# Substitutions in a minibinder against a D15 domain-containing surface antigen

The target is a bacterial surface antigen (D15) domain-containing protein from Pseudomonadota.

Target sequence: MTIDRGCRLCLPAMIVFSMAADAQSPPSNTSTQGQAALEQQHHSPWLLVPLVSSTPKLGTSFGGMAGYIIKFDDRSSPSVVGVKATTSNTSSTVVAAGGKLFFHSDRDRLAFGLVGGKVTNDYLDFLGTGQEVRSDENLRAYFVRYQHEVAAHWYLGVQAVYSNYGVEGDDPTSEMALEEAGLTGLTSAGPGLVLAYDTRDNVNNPSGGMYWQIHNLAYRESLGSDDNYDAINADWRWYLRTGTHNVLVLHAKGRWTDDAPPSRESSIEMRGYTHGQYLGRNSLTLETEDRYMLRPRWGVKAFGGIACLYGNGKSCSGDQLYPMIGVGAFYILKPKENMVVNAEFAKGEGDNQGLYLRFGNRF

Starting binder sequence: MFDTEHFPGGEYLDIEIFQFSDDDGNKIVKIYVLEQDKFGNQPLYFFPKKYPKDNPNYKEDALEFILEVLKEFL

Co-folded model of the target and the binder:
Amino acid sequence: MTIDRGCRLCLPAMIVFSMAADAQSPPSNTSTQGQAALEQQHHSPWLLVPLVSSTPKLGTSFGGMAGYIIKFDDRSSPSVVGVKATTSNTSSTVVAAGGKLFFHSDRDRLAFGLVGGKVTNDYLDFLGTGQEVRSDENLRAYFVRYQHEVAAHWYLGVQAVYSNYGVEGDDPTSEMALEEAGLTGLTSAGPGLVLAYDTRDNVNNPSGGMYWQIHNLAYRESLGSDDNYDAINADWRWYLRTGTHNVLVLHAKGRWTDDAPPSRESSIEMRGYTHGQYLGRNSLTLETEDRYMLRPRWGVKAFGGIACLYGNGKSCSGDQLYPMIGVGAFYILKPKENMVVNAEFAKGEGDNQGLYLRFGNRF
Amino acid sequence: MFDTEHFPGGEYLDIEIFQFSDDDGNKIVKIYVLEQDKFGNQPLYFFPKKYPKDNPNYKEDALEFILEVLKEFL
């Protein structure tokens, strides 16, 4: 059995969501002291890292990453800006830049990201047809979010997103195959508003407090989108220490759309299911997770949840319900930074299942 | 999070492995390898594989594929 070559950066929805999710997380006051301590220990504001990778099956890539740490005032969290560029012997090149800035005594927060690049893919057996298809995937994504503390723990902000993920064939035959399969890409662009509330005791490994965020994006053709549509996203988290070794987490997440094209409909966003497998107008996910410390540096967790897809005549019942159960173990890799690594297994309905190795908590 | 002792640029990889059935009953395995750095998680590699629903050796074939992919990164 021959391993097909991996497709690098081939899921633009994941790239955009990752950048948006990272920028949407407000900093915790508890994490500010940890970041300041790390900055003091290094004495240099620069981080310069070469990036080199070479494997027999995936080829060779070269690049670098440069970061710069900025402290705008004594009472603000350390800010960071950075750039990253990589290129490979397969002619794939990706450049990214971004930053998270905290100023005016942490009352003001600016996050931004830019990604641009070209990824060349060679599908030796396109969709099981026996046809070789070669494609160039062009990615351009920009994100900006500004938030202001309007009351204690409450932030109000604005955001804008642009993403252009184009897939083109290298020759007319490849282009026709991609068009017939509906794989030529999508452009999304729009502004939005953000409201957030954060009382978590730690951003990386919380044991108490709440985190709420709701935001929208209004995608408009006048701004470059392929379609006019609206999306609202909400994320609610509650952390409760239920014993000397237990942290119970309740998590709800929702996405509501209006006029979204099929490729941008809501999906199940829960362990045990892959993004895009089940689509609907609206999604709602409820999860609970119990984290139990067995030893000072590691523990186990059990979790379960249910999600639904509804709207357009469908309701949260019957075959629109998606249950999940799972277990995992976690290890506190860096206690001072509250960095945790997780190994998780989740079982969804039918034969859906997932196995995860993740640095940091999902929520 | 710029801690060069613990996060030397792009060395941490998250791995997600999904198994499910498509609408026709075929078995799907998807492996995502994600880079974790100061900009968050970013997709680095994606390995999809499809097995016919009448494959009597699906479990063995899928496990072999998963292990072969993981050997590239471990």
């Amino acid at each position: 059995m021959t391993i097909d070559r991996g497709c690098r950066l081939c899921l633009p929805a994941m790239i955009v969501f990752s950048m948006a999710a990272d920028a949407q997380s407000p900093p915790s006051n508890t994490s500010t002291q940890g970041q300041a301590a790390l900055e003091q220990q290094h004495h240099s504001p620069w981080l310069l890292v070469p990036l080199v990778s070479s494997t027999p099956k995936l080829g060779t890539s070269f690049g670098g990453m440069a970061g710069y740490i900025i402290k705008f005032d004594d009472r603000s969290s350390p800010s960071v800006v950075g750039v990253k560029a990589t290129t490979s012997n397969t002619s794939s090149t990706v450049v990214a830049a971004g930053g998270k800035l905290f100023f005016h005594s942490d009352r003001d927060r600016l996050a931004f990201g830019l990604v641009g690049g070209k990824v060349t893919n060679d599908y030796l057996d396109f969709l099981g047809t026996g046809q070789e298809v070669r494609s160039d995937e062009n990615l351009r994504a920009y994100f900006v979010r500004y938030q202001h503390e309007v009351a204690a723990h409450w932030y109000l902000g604005v955001q804008a997103v642009y993403s252009n993920y184009g897939v083109e064939g290298d020759d007319p035959t490849s282009e026709m195959a991609l068009e017939e399969a509906g794989l030529t890409g999508l452009t999304s662009a729009g502004p939005g508003l953000v409201l957030a509330y954060d009382t978590r005791d730690n951003v990386n490994n919380p044991s108490g407090g709440m985190y709420w965020q709701i935001h929208n994006l209004a995608y408009r053709e006048s701004l470059g989108s392929d379609d006019n549509y609206d999306a609202i996203n909400a994320d609610w988290r509650w952390y409760l220490r239920t014993g000397t070794h237990n942290v119970l987490v309740l998590h709800a997440k929702g996405r509501w759309t209006d006029d979204a094209p099929p490729s941008r409909e809501s999906s199940i966003e829960m362990r045990g299911y892959t993004h895009g497998q089940y689509l609907g107008r609206n999604s709602l996910t409820l999860e609970t997770e119990d984290r139990y410390m067995l030893r000072p540096r590691w523990g186990v967790k059990a979790f379960g949840g249910i999600a639904c897809l509804y709207g357009n005549g469908k309701s949260c019942s019957g075959d629109q319900l998606y249950p999940m159960i799972g277990v995992g173990a976690f290890y506190i890799l860096k206690p001072k930074e509250n960095m945790v690594v997780n190994a998780e297994f989740a079982k969804g309905e039918g034969d859906n299942q997932g196995l995860y190795l993740r640095f940091g908590n999902r929520f | 999070m710029f801690d060069t002792e613990h996060f030397p640029g792009g060395e941490y990889l998250d791995i997600e492995i999904f198994q499910f059935s498509d609408d026709d009953g075929n078995k799907i395995v998807k492996i995502y390898v994600l880079e974790q750095d100061k900009f968050g998680n970013q997709p680095l590699y994606f390995f999809p594989k499809k097995y016919p629903k009448d494959n009597p050796n699906y479990k063995e074939d899928a496990l072999e594929f998963i292990l072969e992919v993981l050997k590239e990164f471990l």

All structures and effects described here are computed by a prediction model, not measured, and may not reflect real binding.

## Step 1: p.Phe7Tyr, p.Ile17Val, p.Phe18His and p.Pro43Glu

The first step makes four substitutions in the binder: p.Phe7Tyr in a loop, p.Ile17Val and p.Phe18His in the first strand, and p.Pro43Glu in the third. The variant comes out ahead of the starting design in the prediction, and all four are carried forward. Phe18 lies against the target's Tyr273, Thr274 and Tyr356; His18 keeps only Thr274 but adds a hydrogen bond to it. Val17 retains the backbone pairing with the target's Leu355 and loses the side-chain packing there. Positions 7 and 43 have little contact before or after. The polar histidine may suit Thr274, but the four changes cannot be separated.

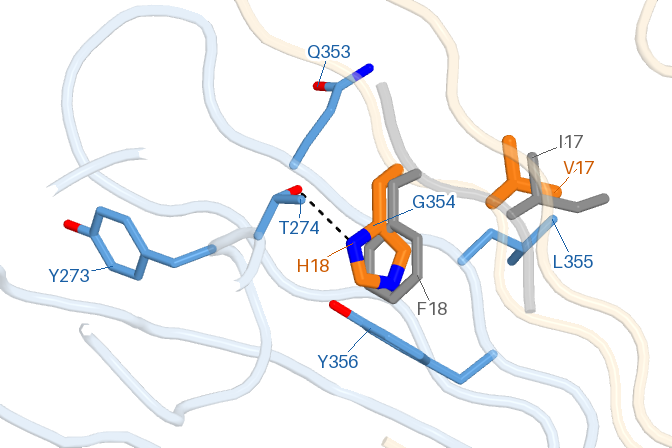
Close-up of p.Phe18His and p.Ile17Val, with the old side chains in gray, the new ones in orange and target residues including Tyr273, Thr274 and Leu355 in blue. In every panel, a dashed line is a polar contact in that particular model; a bond that most other predictions lack is treated as absent in the text.

## Step 2: p.Asp14Asn and p.Phe46Leu

The next step combines p.Asp14Asn in the first strand with p.Phe46Leu in the third. Computed binding is essentially unchanged, so the parent sequence stays as it was. Asp14 packs against the target's Arg358 and hydrogen-bonds to the backbone of Phe359; Asn14 keeps the packing but not the hydrogen bond. Leu46 preserves the backbone pairing with the target's Cys7 and gains contact with Leu9. Salt bridges from the binder's Glu16 to Arg362 and from Glu68 to Lys57 also disappear. The small gains and losses possibly offset one another.

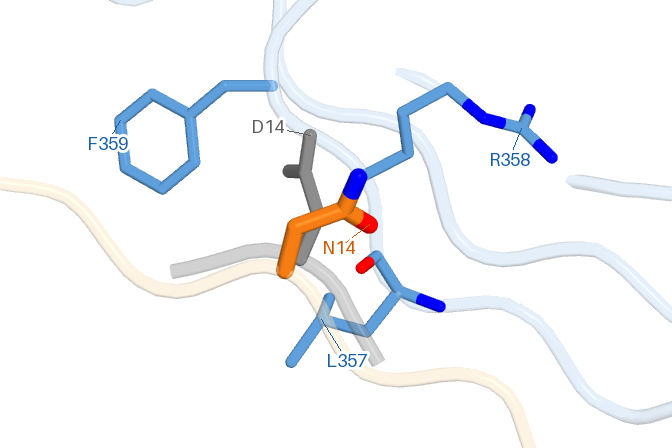
Close-up of p.Asp14Asn with the target's Leu357, Arg358 and Phe359.

## Step 3: p.Glu68Lys

This step makes a single substitution in the binder's helix, p.Glu68Lys. Predicted affinity holds level with the parent sequence, which is kept. Glu68 forms a salt bridge with the target's Lys57. Lys68, now carrying the same charge as Lys57, rests against Met1 instead. The binder also shifts on the target, and Tyr12 gains a hydrogen bond to the backbone of Phe359. Since the charge reversal costs nothing overall, the Lys57 salt bridge probably carries little weight by itself.

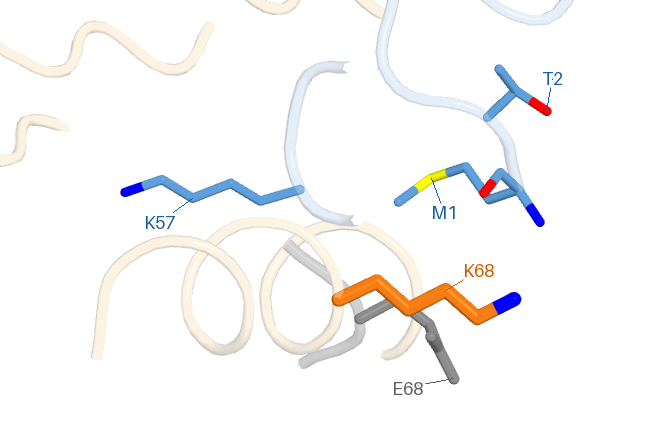
Close-up of p.Glu68Lys with the target's Met1, Thr2 and Lys57.

## Step 4: p.Tyr7Gly, p.His18Phe, p.Glu43Pro and p.Glu68Lys

Four substitutions come together here: p.Tyr7Gly, p.His18Phe, p.Glu43Pro and p.Glu68Lys. Computed binding goes down by a large margin, and the parent sequence stands. In the parent, Tyr7 only grazes the target's Asn204, His18 hydrogen-bonds to Thr274, Glu43 has no lasting contact and Glu68 pairs with Lys57. The variant has no reliable predicted placement, so its new contacts cannot be read. Lys68 alone is neutral in the previous step, which points towards the other three changes or the combination. Phe18 and Pro43 both occur in the starting design, so neither is incompatible with the target in every context.

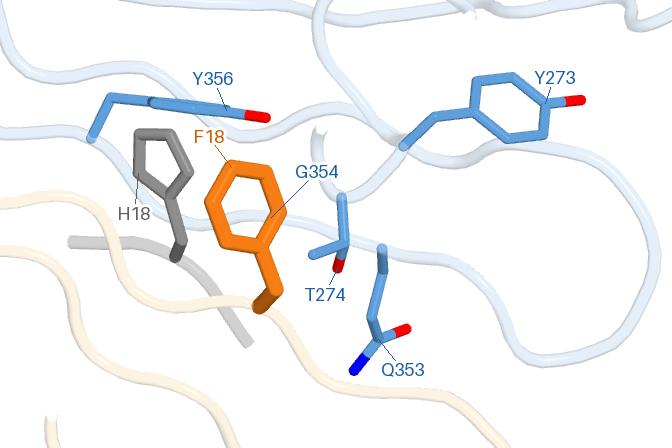
Close-up of p.His18Phe with target residues including Tyr273, Thr274 and Tyr356.

## Step 5: p.Lys27Met, p.Glu43Ile, p.Tyr45Gln and p.Phe65Leu

The substitutions in this step are p.Lys27Met in the second strand, p.Glu43Ile and p.Tyr45Gln in the third, and p.Phe65Leu in the helix. The variant falls far behind in the prediction and is not adopted. Lys27 forms a salt bridge with the target's Asp351, which uncharged Met27 cannot replace. Tyr45 packs against Arg8 and Leu58, whereas Gln45 only brushes Pro12. Ile43 gains contact with Lys84, and position 65 has no steady contact either way. Losing both the charge at 27 and the aromatic ring at 45 is a likely cause, though their shares are unknown.

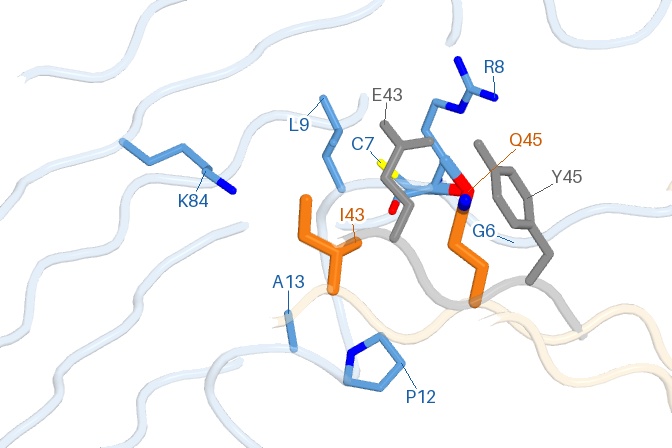
Close-up of p.Glu43Ile and p.Tyr45Gln with target residues including Arg8, Pro12 and Lys84.

## Step 6: p.Gly10Glu

A single loop substitution, p.Gly10Glu, is made here. Predicted affinity increases, and Glu10 joins the parent sequence. Gly10 has no steady contact with the target. Glu10 forms a salt bridge with the target's Lys334 and packs against both Lys334 and Met339. Nearby, Tyr7 now packs on Asn338 and hydrogen-bonds to its backbone. As the only change, Glu10 accounts for the gain, most plausibly by placing a negative charge beside a positive one.

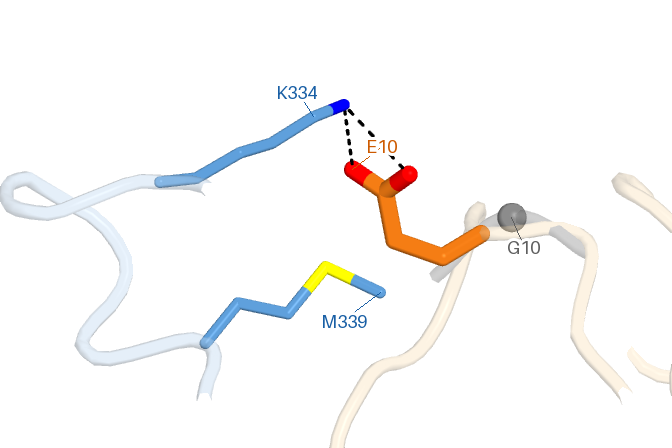
Close-up of p.Gly10Glu with the target's Lys334 and Met339.

## Step 7: p.His6Arg and p.Gln19Phe

This step pairs p.His6Arg in the loop with p.Gln19Phe in the first strand. The variant comes out ahead in the prediction, and both substitutions are carried forward. His6 packs on the target's Gly360, and its backbone hydrogen-bonds to Asn204. Arg6 instead packs on Arg358, despite the like charge, and its side chain hydrogen-bonds to the backbone of Phe359. Gln19 hydrogen-bonds to Gln353; Phe19 gives that up, keeps the backbone pairing and packs on Gln353 and Leu355. The larger hydrophobic surface at 19 may help, but the two changes are not tested apart.

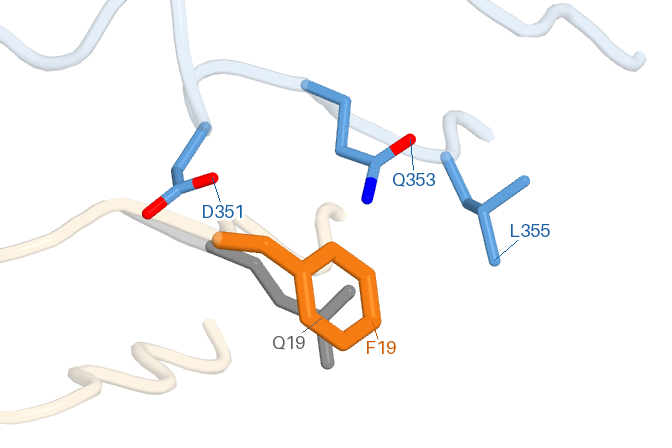
Close-up of p.Gln19Phe with the target's Asp351, Gln353 and Leu355.

## Step 8: p.Tyr12Asn, p.Phe19Tyr, p.Phe47Met and p.Lys50Glu

Here the substitutions are p.Tyr12Asn and p.Phe19Tyr in the first strand, with p.Phe47Met and p.Lys50Glu in the third. Predicted affinity decreases sharply, leaving the parent sequence in place. In the parent, Tyr12 packs on the target's Met339 and Phe359, Phe19 on Gln353 and Leu355, and Phe47 on Leu58, while Lys50 scarcely meets Leu127. The model finds no trustworthy placement for the variant. Asn12 lacks the ring that covers Met339 and Phe359, a possible contributor, but the set does not isolate it.

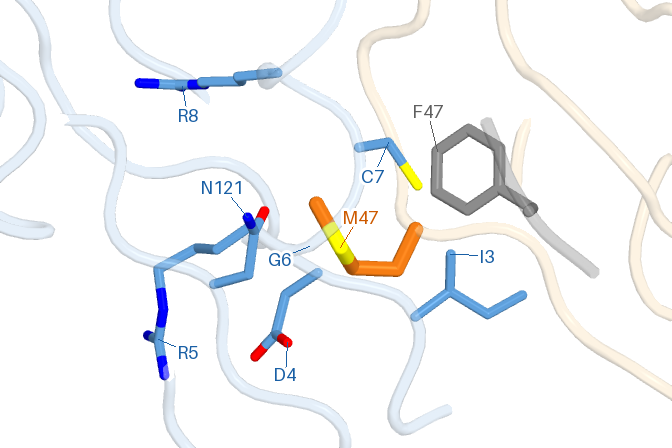
Close-up of p.Phe47Met, the variant laid onto the earlier design's pose, with target residues including Ile3, Cys7 and Arg8.

## Step 9: p.Val17Ile and p.Phe47Trp

The two substitutions are p.Val17Ile in the first strand and p.Phe47Trp in the third. Computed binding barely moves, and neither is adopted. Ile17 keeps the same backbone pairing with the target's Leu355. Trp47 leaves Leu58, packs on Arg5 and Gly6, and hydrogen-bonds to the backbone of Asp4. Elsewhere, the salt bridge between the binder's Asp3 and Arg358 is lost. The new tryptophan contacts may simply compensate for those given up.

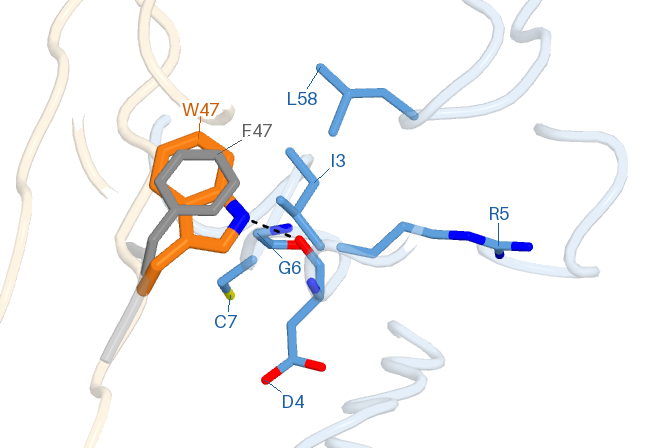
Close-up of p.Phe47Trp with target residues including Asp4, Arg5, Gly6 and Leu58.

## Step 10: p.Asp3Asn and p.Phe39His

This step changes two loop residues, p.Asp3Asn and p.Phe39His. The prediction places the variant level with the parent sequence, which is retained. Asp3 has a salt bridge with the target's Arg358; neutral Asn3 has no steady contact. Phe39 packs on Gln41, Leu47, Val49 and Met65, of which His39 keeps only Val49. The binder's Asn41 partly fills in, packing on Met65 and hydrogen-bonding to Lys84. This compensation may explain why the losses do not show.

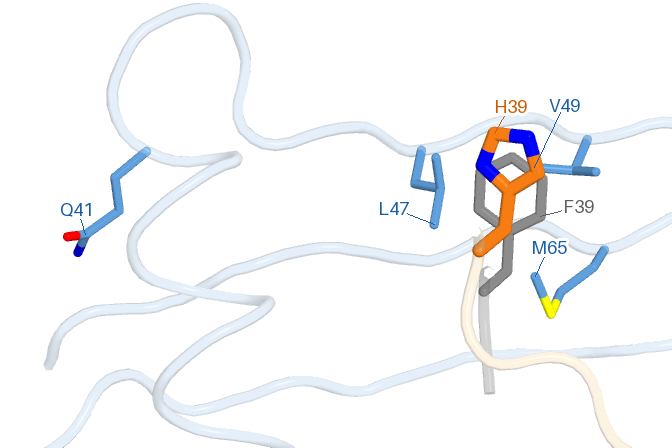
Close-up of p.Phe39His with the target's Gln41, Leu47, Val49 and Met65.

## Step 11: p.Phe2Tyr, p.Glu10Ala, p.Val17Lys and p.Phe19Thr

Two loop substitutions, p.Phe2Tyr and p.Glu10Ala, accompany p.Val17Lys and p.Phe19Thr in the first strand. The variant comes out far behind, and the parent sequence is unchanged. Tyr2 gains packing on the target's Met14 and Ser18. Ala10, however, loses the salt bridge with Lys334, and Thr19 loses the packing on Gln353 and Leu355. Backbone pairing survives at both 17 and 19. The missing charge and the missing aromatic surface are the likeliest reasons, though Lys17 cannot be excluded.

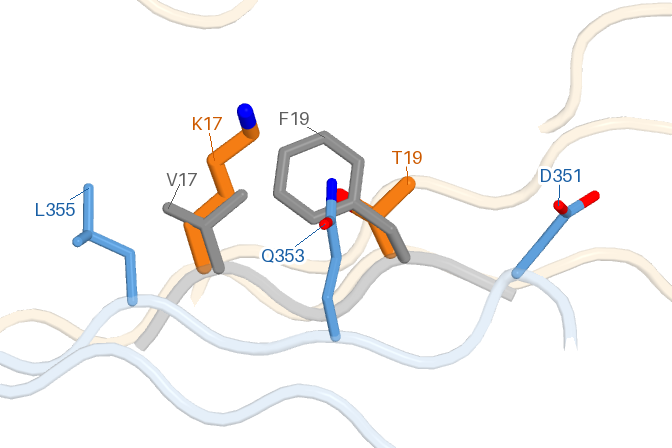
Close-up of p.Phe19Thr and p.Val17Lys with the target's Asp351, Gln353 and Leu355.

## Step 12: p.Thr4Ile and p.Phe39Ser

The loop substitutions p.Thr4Ile and p.Phe39Ser are tried together. Predicted affinity is about the same, so the parent sequence remains. Ile4 keeps the contact of Thr4 with the target's Ser18 and adds Ile15. Ser39, like His39 before it, retains only Val49 from the broader phenylalanine contact, while Asn41 and Gln42 gain hydrogen bonds to Lys84. Position 39 therefore appears tolerant, perhaps because its neighbors compensate.

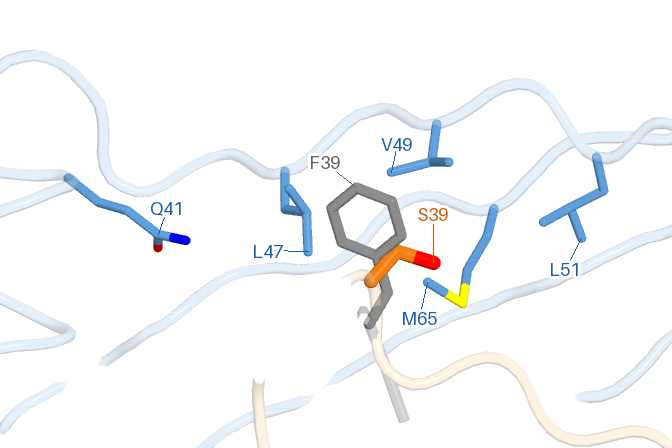
Close-up of p.Phe39Ser with target residues including Gln41, Leu47, Val49 and Met65.

## Step 13: p.Glu16Leu, p.Val17Phe, p.Leu34Phe and p.Glu68Asp

The substitutions are p.Glu16Leu and p.Val17Phe in the first strand, p.Leu34Phe in the second and p.Glu68Asp in the helix. Computed binding drops steeply, and none is kept. Glu16 packs on the target's Tyr356 and forms a salt bridge with Arg362; Val17 pairs with the backbone of Leu355; Glu68 reaches Lys57; Leu34 has no steady contact. No dependable placement emerges for the variant. Leu16 cannot supply the charge that meets Arg362, which may contribute, but the cause stays unresolved.

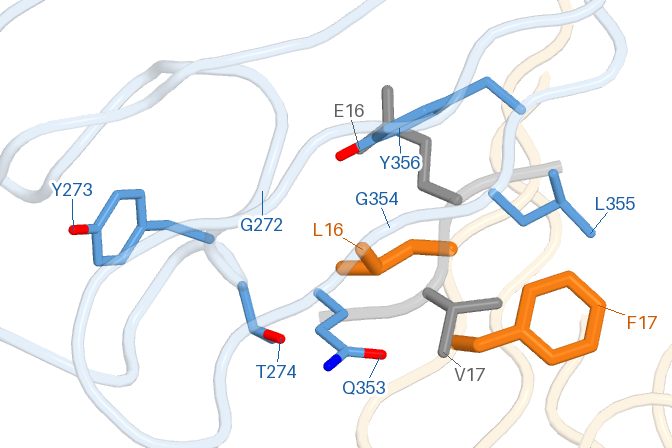
Close-up of p.Glu16Leu and p.Val17Phe with target residues including Tyr273, Leu355 and Tyr356.

## Step 14: p.Phe19Pro and p.Phe20Tyr

Two neighbors in the first strand change, p.Phe19Pro and p.Phe20Tyr. The variant comes out behind in the prediction, and the parent sequence is kept. Tyr20 holds the same contacts as Phe20, with the target's Thr274, Gln277 and Asn352. Pro19 still pairs with Gln353 and packs on it, but no longer reaches Leu355. Salt bridges from Asp3 to Arg358 and from Glu72 to Lys57 are also lost. The smaller, non-aromatic side chain at 19 is the more likely weakness.

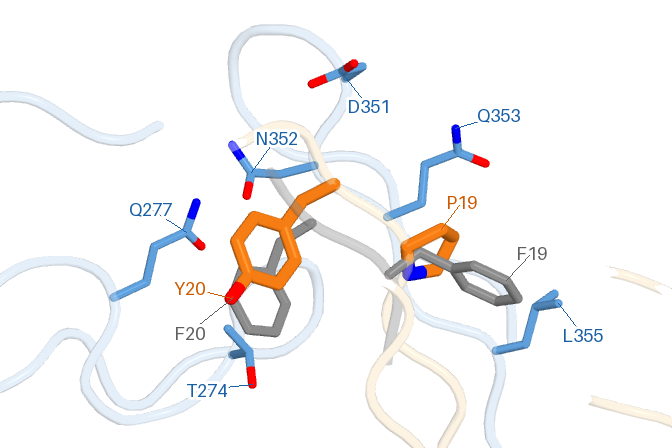
Close-up of p.Phe20Tyr and p.Phe19Pro with target residues including Thr274, Gln277, Gln353 and Leu355.

## Step 15: p.Arg6Lys, p.Tyr7Lys, p.Glu43Trp and p.Phe47His

This step brings p.Arg6Lys and p.Tyr7Lys in the loop together with p.Glu43Trp and p.Phe47His in the third strand. Predicted affinity decreases, and no substitution is adopted. Lys6 keeps the hydrogen bond to the backbone of the target's Phe359. Tyr7, which packs on Asn204, Asn338, Met339, Phe359 and Gly360, gives way to a lysine that only grazes Glu337. His47 loses Leu58, and Trp43 adds little. Losing the tyrosine's broad contact is a plausible main cause, though not an isolated one.

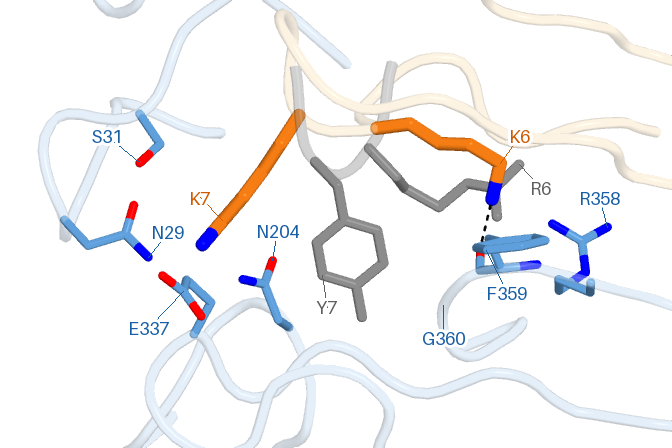
Close-up of p.Tyr7Lys and p.Arg6Lys with target residues including Asn204, Glu337, Arg358 and Phe359.

## The resulting sequence

The overall best design is the parent sequence from step 7, predicted to be far better than the start. It carries p.His6Arg, p.Phe7Tyr, p.Gly10Glu, p.Ile17Val, p.Phe18His, p.Gln19Phe and p.Pro43Glu.

Final binder sequence: MFDTERYPGEEYLDIEVHFFSDDDGNKIVKIYVLEQDKFGNQELYFFPKKYPKDNPNYKEDALEFILEVLKEFL

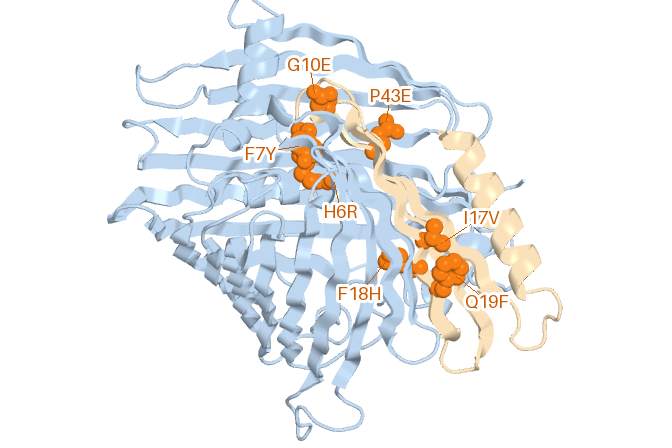
The whole final complex, with the target in pale blue, the binder in pale orange and the side chains that differ from the start as orange spheres.

## What this target wants from a binder

The predictions favor a binder whose first strand pairs with the target's strand from Gln353 to Leu357, through positions 15, 17 and 19. Position 19 favors phenylalanine: it arrives in a gain, and tyrosine, threonine and proline all appear in losing sets. Position 17 accepts valine or isoleucine, while lysine and phenylalanine occur only in large losses with other changes.

Position 10 wants a negative charge facing Lys334, the clearest single lesson. Tyrosine at 7 and at 12 offers aromatic contact around Met339 and Phe359, and replacing either is best avoided, though neither is tested alone. Lys27 opposite Asp351, Glu16 opposite Arg362 and Tyr45 against Arg8 and Leu58 also look worth keeping, with the same doubt.

Positions 3, 39 and 68 seem more forgiving, as changes there can leave predicted affinity level. What the predictions disfavor most is stripping charge or aromatic surface from several contact positions at once.